# A minibinder against the ribonuclease P protein

The target is the protein component of ribonuclease P from Bacillota, part of the enzyme that trims the 5′ leader from precursor tRNA. The binding site lies mainly across its β-strands and adjoining loops.

Target sequence: MKHTVPLKQNHEFRRLYSKGRSGVCPYFVIYCRKTGRPVSRLGITTGLKLGNAVKRNRARRRIRELYRTHEGALLPGYDIVIVARARVIYGRYGELERSFDRLVKKLELTRAPKGDKPR

Starting binder, 81 residues: QSAAEFMEAAREAADFYDYAEDTLAAMRRKGELSGLSKEEQKAKFLASLDEKGRKMFQMVVSRIGKEEAMNTISEALDMLQ

Structure prediction before any mutation:
């Protein structure tokens, strides 16, 4: 990861937290909050339904790869938690990508080219 | 709010989403959502919560606020379309 550090590894950070926002899809849930830190922090965890450690590790690995390949489009300065749902283990990767892209755009985590444009 | 608290809140909210999706899917299979607006479906879902579901909802509200907790229910309904 070039622009993101592990959330659990950065217990030393003290920040003013804003109220978080969330987005949901069949494969995972994304929670985020703006922190004011220069880099984002990512946590990947699993819901109660994922079962054993092998499945949980596979789910985390798929989500980490998804995040890594899309990280370049994400804004810095967020705490981000992605909670794996059982479907992520065997979901088609293209569907995971579309769901991820939709959620990060909904959550305004992307570098949008839009804004008030001077005319 | 610490990083650990944020992770826990996120996990709890995701667990509520799973609960909501399962419950709403069952309600739909029984015909309990037919003919209702989305707002009516959310209200009926909330009215149907057992003790477990009510505790999960209250926890999510305390962690991320009522608006986001209600949005979770809306997202679960959208997934059933």
């Amino acid at each position: 990861m070039k622009h993101t550090v592990p959330l659990k590894q950065n217990h030393e950070f003290r920040r003013l937290y804003s109220k978080g926002r969330s987005g949901v899809c069949p494969y995972f849930v994304i929670y985020c909050r703006k922190t004011g830190r220069p880099v984002s922090r990512l946590g990947i965890t699993t819901g109660l339904k994922l079962g054993n450690a092998v499945k949980r590790n596979r789910a985390r690995r798929r989500i980490r790869e998804l995040y890594r390949t899309h990280e370049g489009a994400l804004l810095p300065g967020y705490d981000i938690v992605i909670v794996a749902r059982a479907r992520v283990i065997y979901g088609r990767y293209g569907e995971l990508e579309r769901s991820f892209d939709r959620l990060v755009k909904k959550l305004e985590l992307t570098r949008a080219p839009k804004g008030d444009k001077p005319r | 709010q610490s990083a650990a608290e944020f992770m826990e809140a996120a996990r709890e909210a995701a667990d509520f989403y799973d609960y909501a999706e399962d419950t709403l899917a069952a309600m739909r299979r029984k015909g309990e959502l037919s003919g209702l607006s989305k707002e009516e479906q959310k209200a009926k879902f909330l009215a149907s919560l057992d003790e477990k579901g009510r505790k999960m909802f209250q926890m999510v509200v305390s962690r991320i606020g009522k608006e986001e907790a209600m949005n979770t229910i809306s997202e679960a309904l959208d997934m059933l379309q």

Binder helix 1 runs over target Tyr31, Val81 and Val83 toward Lys49 and Arg85, while helix 4 meets the target around Ser22 and Val24. All structures and binding outcomes here are computational predictions, and none comes from an assay. Each mutant is made from, and compared with, the current lead, meaning the best design up to that point.

## Helix 1 across the strands and loops

The p.Asp18Ile mutant is predicted to underperform the starting design, which remains the current lead. Binder Asp18 lies against target Lys49 and forms a salt bridge with Arg85. Isoleucine offers these basic residues no countercharge, a plausible cost, although the mutant cannot be placed reliably on the target.

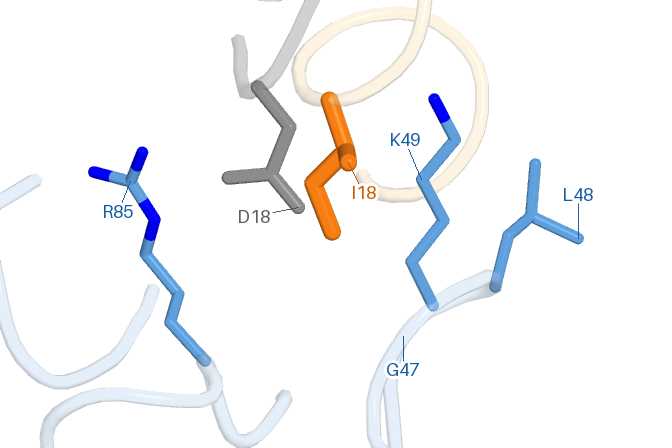
The p.Asp18Ile change near target Lys49 and Arg85, with the old side chain gray, the new one orange and target residues blue. Dashes in these pictures mark polar contacts in a single prediction; the text follows the consensus of the predictions, so the two can differ.

With p.Phe6Asp, modelled engagement of the target wanes. Binder Phe6 nestles among target Tyr31, Cys32, Arg33, Asp79 and Val81. No dependable pose emerges for aspartate, which probably suffers from losing the ring's packing surface and bringing a negative charge near target Asp79.

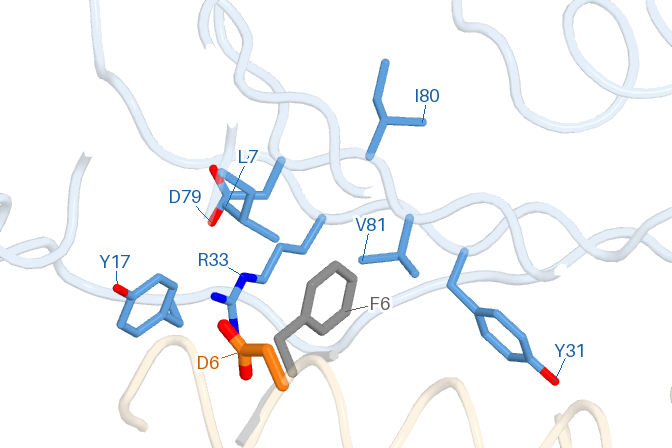
The p.Phe6Asp mutant laid onto the earlier design's pose, beside target Tyr31, Arg33, Asp79 and Val81.

The p.Tyr17Leu mutant of the binder is predicted to bind far more tightly than the current lead, and replaces it. Both side chains rest on target Val24 and Arg85. Elsewhere, binder Gln1 lets go of the target's own Tyr17, and binder Ala14 leaves target Val29. These contacts do not explain the gain, though a smaller, wholly nonpolar side chain may fit better between the valine and the arginine's aliphatic stem.

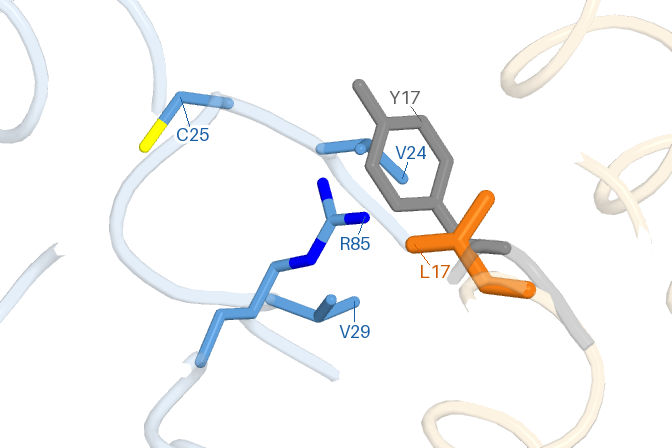
The binder's p.Tyr17Leu change beside target Val24, Val29 and Arg85.

Given p.Phe6Leu, the binder is expected to bind worse. In the current lead, Phe6 touches target Tyr31 and Val81. Leucine keeps both and adds Asp79, but binder Ala13 parts from target Tyr31. A branched aliphatic group seems a poor substitute for a flat ring here.

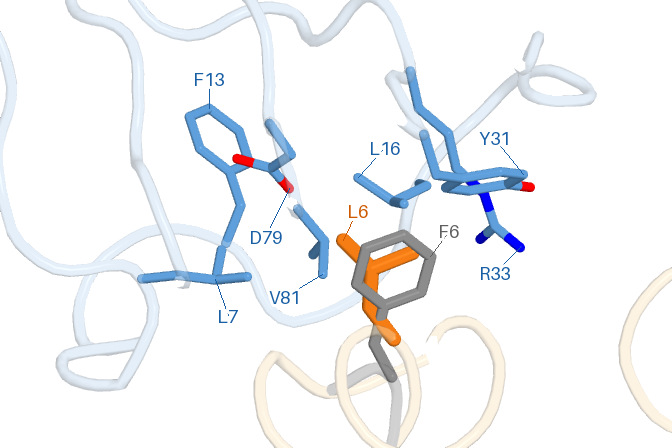
The p.Phe6Leu change among target Tyr31, Asp79 and Val81.

The p.Ala10Ile mutant falls far short of the current lead in the predictions. Binder Ala10 sits against target Tyr31 and Val81, whereas isoleucine trades Val81 for Val83. Binder Ala13 loses target Tyr31, and binder Gln1 and Ala3 gain backbone hydrogen bonds to target Phe13 and His11. The added bulk may keep the helix from seating closely.

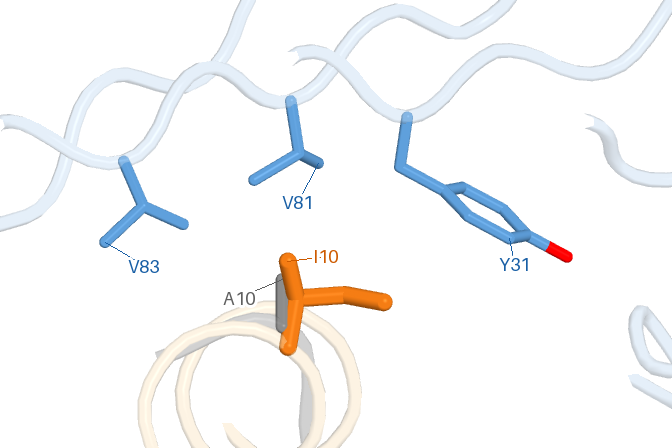
The p.Ala10Ile change with target Tyr31, Val81 and Val83.

With p.Asp15Thr, predicted engagement is about unchanged, and the current lead stays. Binder Asp15 touches target Leu48 and hydrogen-bonds to its backbone, while threonine makes no lasting contact. That loop interaction apparently adds little, perhaps because water can satisfy the same groups.

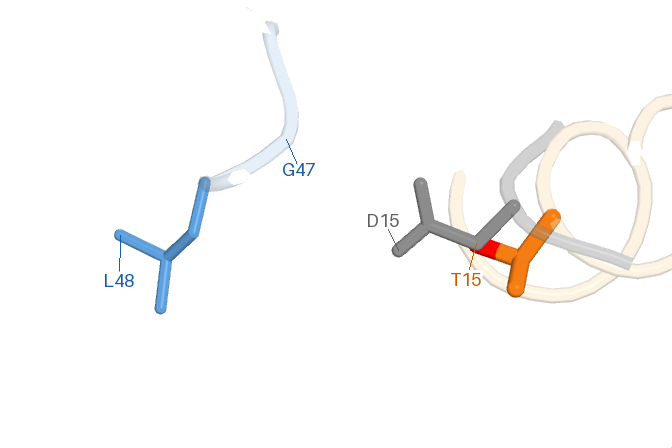
The p.Asp15Thr change beside target Gly47 and Leu48.

## Around target Tyr31, Thr45 and Ser22

The p.Ile64Met mutant is computed to bind far more tightly and becomes the current lead, keeping Leu17. On binder helix 3, Ile64 has no persistent contact with the target, but methionine reaches target Tyr31. Its longer, flexible, sulfur-bearing chain is well suited to an aromatic partner, which may account for the gain. Hydrogen bonds also appear from binder Gln1 to target Arg33 and from the backbone of binder Ala14 to target Tyr31.

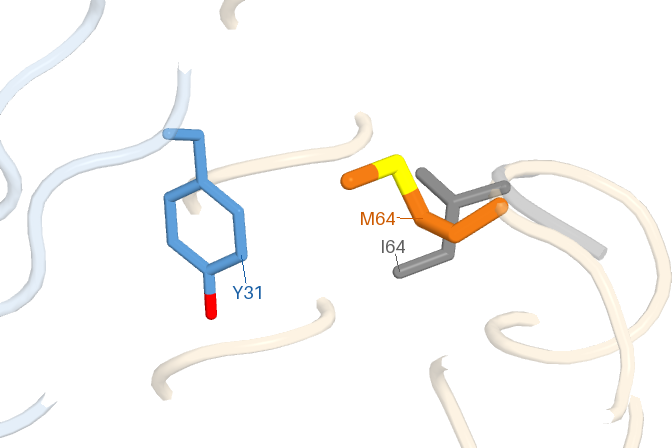
The p.Ile64Met change next to target Tyr31.

If the binder receives p.Arg11Tyr, it is expected to bind far worse. Arg11, on binder helix 1, leans on target Thr45, while tyrosine meets Gly47 instead and the pose shifts. Binder Gln1 and Phe6 lose target Arg33 and Cys32, respectively, as the binder's N-terminus takes up target Gln9, His11 and Phe13. A rigid ring may not fit where the flexible arginine does.

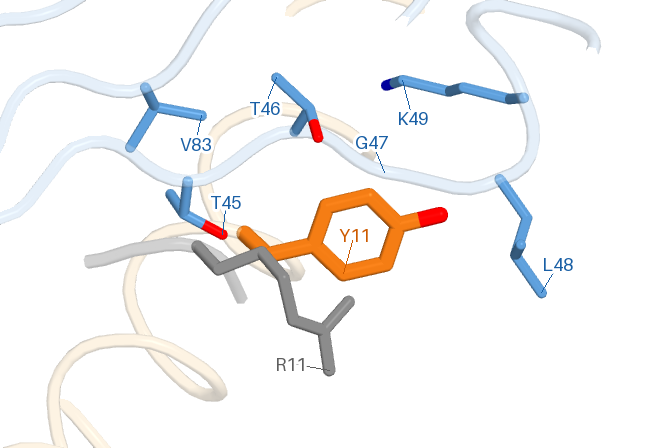
The p.Arg11Tyr change near target Thr45, Thr46 and Gly47.

The p.Glu68Tyr mutant is predicted to underperform the current lead by a wide margin. Glu68, on binder helix 4, hydrogen-bonds to target Ser22. Tyrosine retains such a bond and adds packing against target Ser22 and Tyr31, while binder Gln1 loses a hydrogen bond to target Arg33. The contacts leave so large a drop unexplained, although crowding or the lost negative charge could contribute.

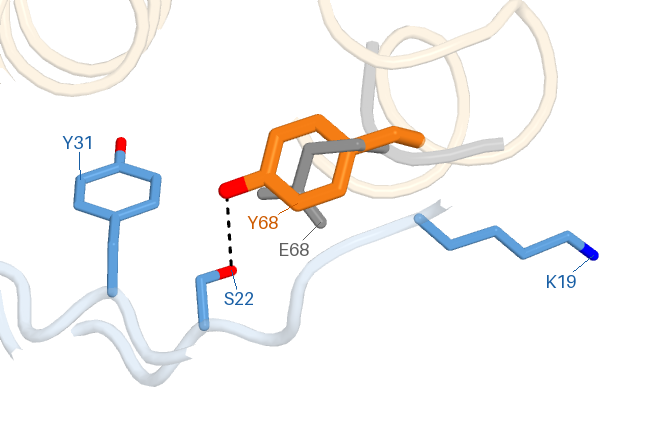
The p.Glu68Tyr change with target Lys19, Ser22 and Tyr31.

With p.Arg11Trp, computed engagement weakens. Where arginine only rests on target Thr45, tryptophan also hydrogen-bonds to it and spreads over Thr46 and Gly47. Yet the pose shifts again, separating binder Gln1 from target Arg33 and binder Phe6 from target Cys32. Both aromatic replacements seem to displace the helix, and tryptophan's extra contacts may soften the penalty.

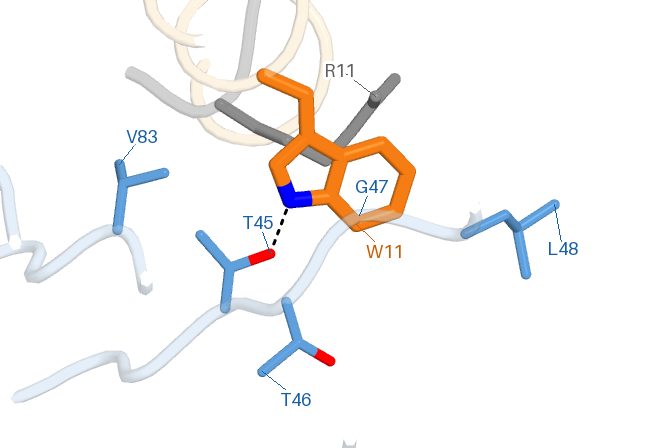
The p.Arg11Trp change near target Thr45, Thr46 and Gly47.

The p.Phe6Leu mutant, now made alongside Met64, is predicted to bind far less tightly than the current lead. Phenylalanine occupies the patch formed by target Tyr31, Cys32, Arg33, Asp79 and Val81. Leucine abandons it for target Phe13 and Arg14, with a backbone hydrogen bond to target Tyr17. Binder Gln1 and Arg11 also lose their partners, suggesting that the ring anchors this end of helix 1.

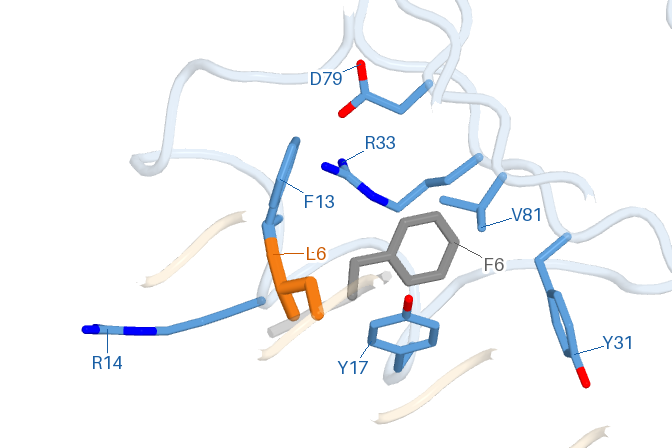
The p.Phe6Leu change with target Phe13, Arg14, Tyr17, Tyr31 and Val81.

Given p.Glu75Gln, the binder is expected to bind better, and this change joins Leu17 and Met64 in the current lead. Glu75, on binder helix 4, touches target Val24 and forms a salt bridge with Lys106. Glutamine keeps Val24 and exchanges the salt bridge for a hydrogen bond to target Ser22. Its amide can both donate and accept hydrogen bonds, which may suit this strand better than a carboxylate does.

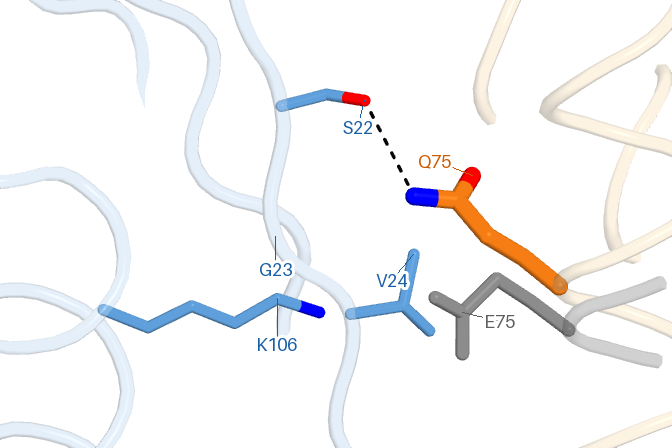
The p.Glu75Gln change beside target Ser22, Val24 and Lys106.

## The target-facing side of helix 1

In this background, p.Phe6Leu is predicted to trail the current lead. Of phenylalanine's partners, leucine retains only target Val81, and binder Ala14 loses its backbone hydrogen bond to target Tyr31. Leucine's contacts differ from one background to another, but hydrophobicity alone appears insufficient in each.

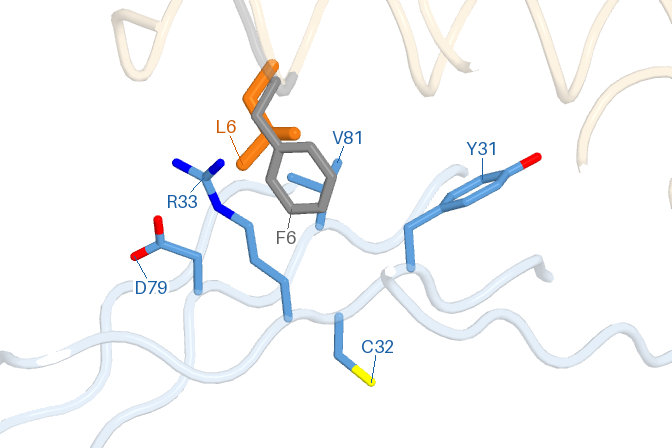
The p.Phe6Leu change among target Tyr31, Cys32, Arg33, Asp79 and Val81.

With p.Ala10Leu, modelled engagement drops sharply. Leucine touches target Tyr31 and Val81 just as alanine does, but binder Phe6, a helical turn away, loses target Tyr31, Cys32 and Arg33 and picks up Leu16. The cost of the larger side chain probably comes from dislodging this neighbor.

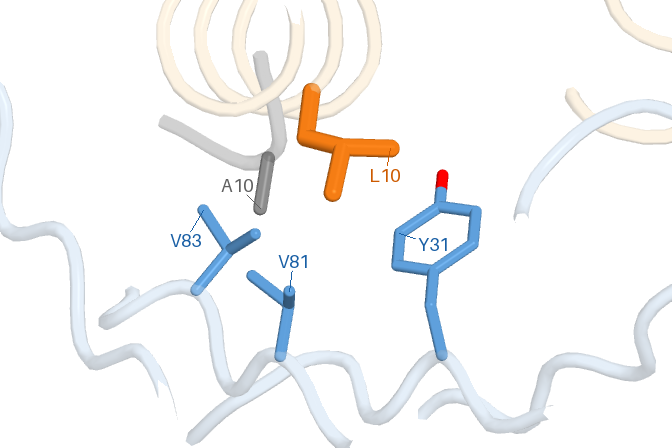
The p.Ala10Leu change with target Tyr31, Val81 and Val83.

The p.Phe6Tyr mutant is predicted to bind about as tightly as the current lead and is not carried forward. Tyrosine preserves all of phenylalanine's packing and adds a hydrogen bond to the backbone of target Cys32. The shared ring seems to be what matters, with the new bond perhaps only repaying the cost of desolvating the hydroxyl.

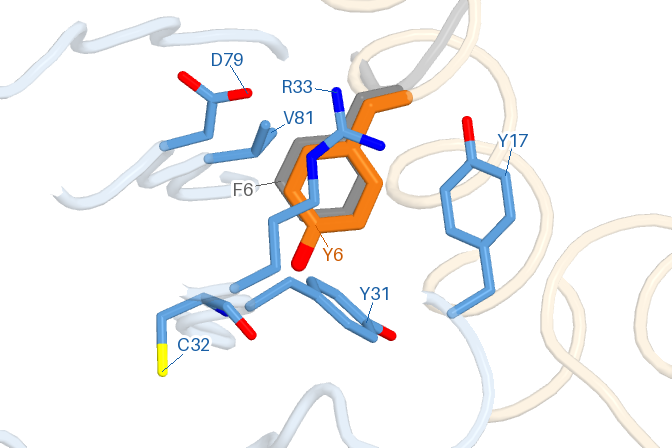
The p.Phe6Tyr change among target Tyr31, Cys32, Arg33, Asp79 and Val81.

If the binder carries p.Ala10Val, it is expected to bind worse. Valine keeps alanine's contacts with target Tyr31 and Val81. However, binder Phe6 trades target Cys32 and Asp79 for target Tyr17, and binder Ala13 loses target Tyr31. Even modest extra bulk appears to disturb the helix's seating.

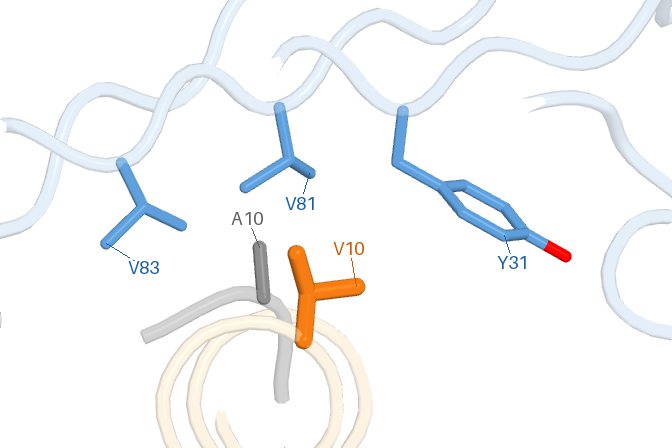
The p.Ala10Val change with target Tyr31, Val81 and Val83.

The p.Ala10Phe mutant stands far below the current lead in the predictions. Its ring adds target Leu16 and Tyr17 to alanine's partners, but binder Phe6 comes away from target Tyr31, Cys32 and Arg33. As with the other replacements at this position, limited room is the likely cause.

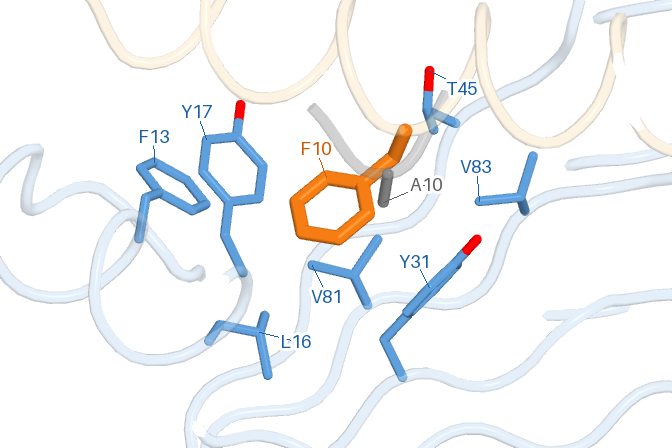
The p.Ala10Phe change near target Leu16, Tyr17, Tyr31 and Val81.

With p.Glu21Gln, predicted engagement declines. The salt bridge from binder Glu21 to target Arg85 becomes a hydrogen bond from a neutral amide. New packing of binder Ala14 on target Tyr31 and binder Met79 on target Arg85 does not compensate, suggesting that the charge matters here.

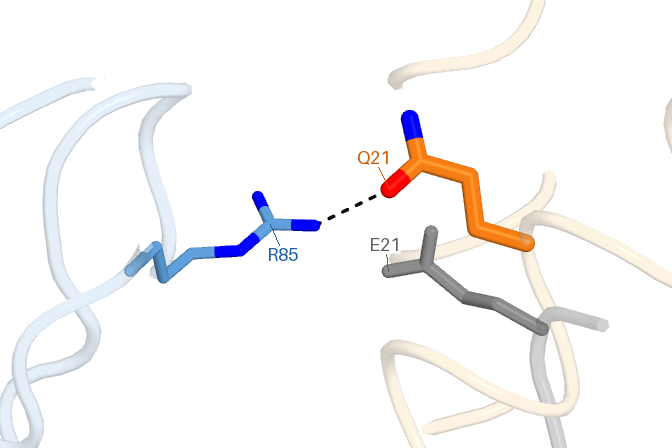
The p.Glu21Gln change beside target Arg85.

## The interface as a whole

The best design combines p.Tyr17Leu, p.Ile64Met and p.Glu75Gln, and is predicted to bind far better than the start, with a confidently modelled interface.

Final binder sequence: QSAAEFMEAAREAADFLDYAEDTLAAMRRKGELSGLSKEEQKAKFLASLDEKGRKMFQMVVSRMGKEEAMNTISQALDMLQ

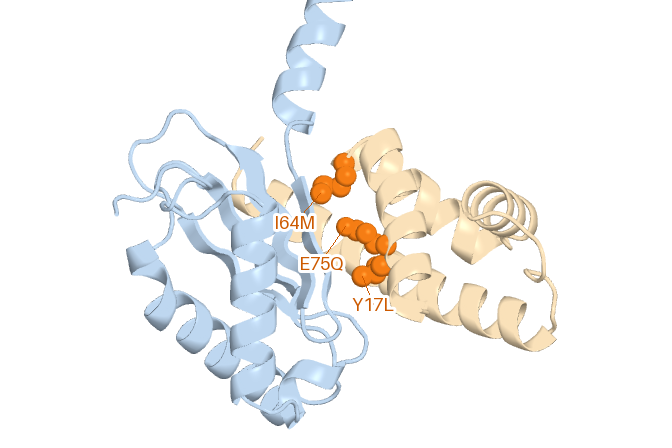
The final complex, with the target pale blue, the binder pale orange and side chains that differ from the start as orange spheres.

The predictions favor a helix 1 seated closely over target Tyr31 and Val81, with phenylalanine or tyrosine at binder position 6 and a small alanine at 10. Around that core, they favor leucine at binder position 17 against target Val24 and Arg85, and methionine at binder position 64 reaching target Tyr31.

Their preference for charge is local. Acidic side chains are favored at binder positions 18 and 21, facing the target's Lys49 and Arg85 patch. Near target Ser22, glutamate is preferred to tyrosine at binder position 68, but neutral glutamine is preferred to glutamate at 75. Binder position 15 tolerates threonine.

On the binder, the predictions argue against removing the ring at 6, enlarging 10, neutralizing 18 or 21, and placing aromatic side chains at 11 or tyrosine at 68, even when the replacement makes more contacts of its own.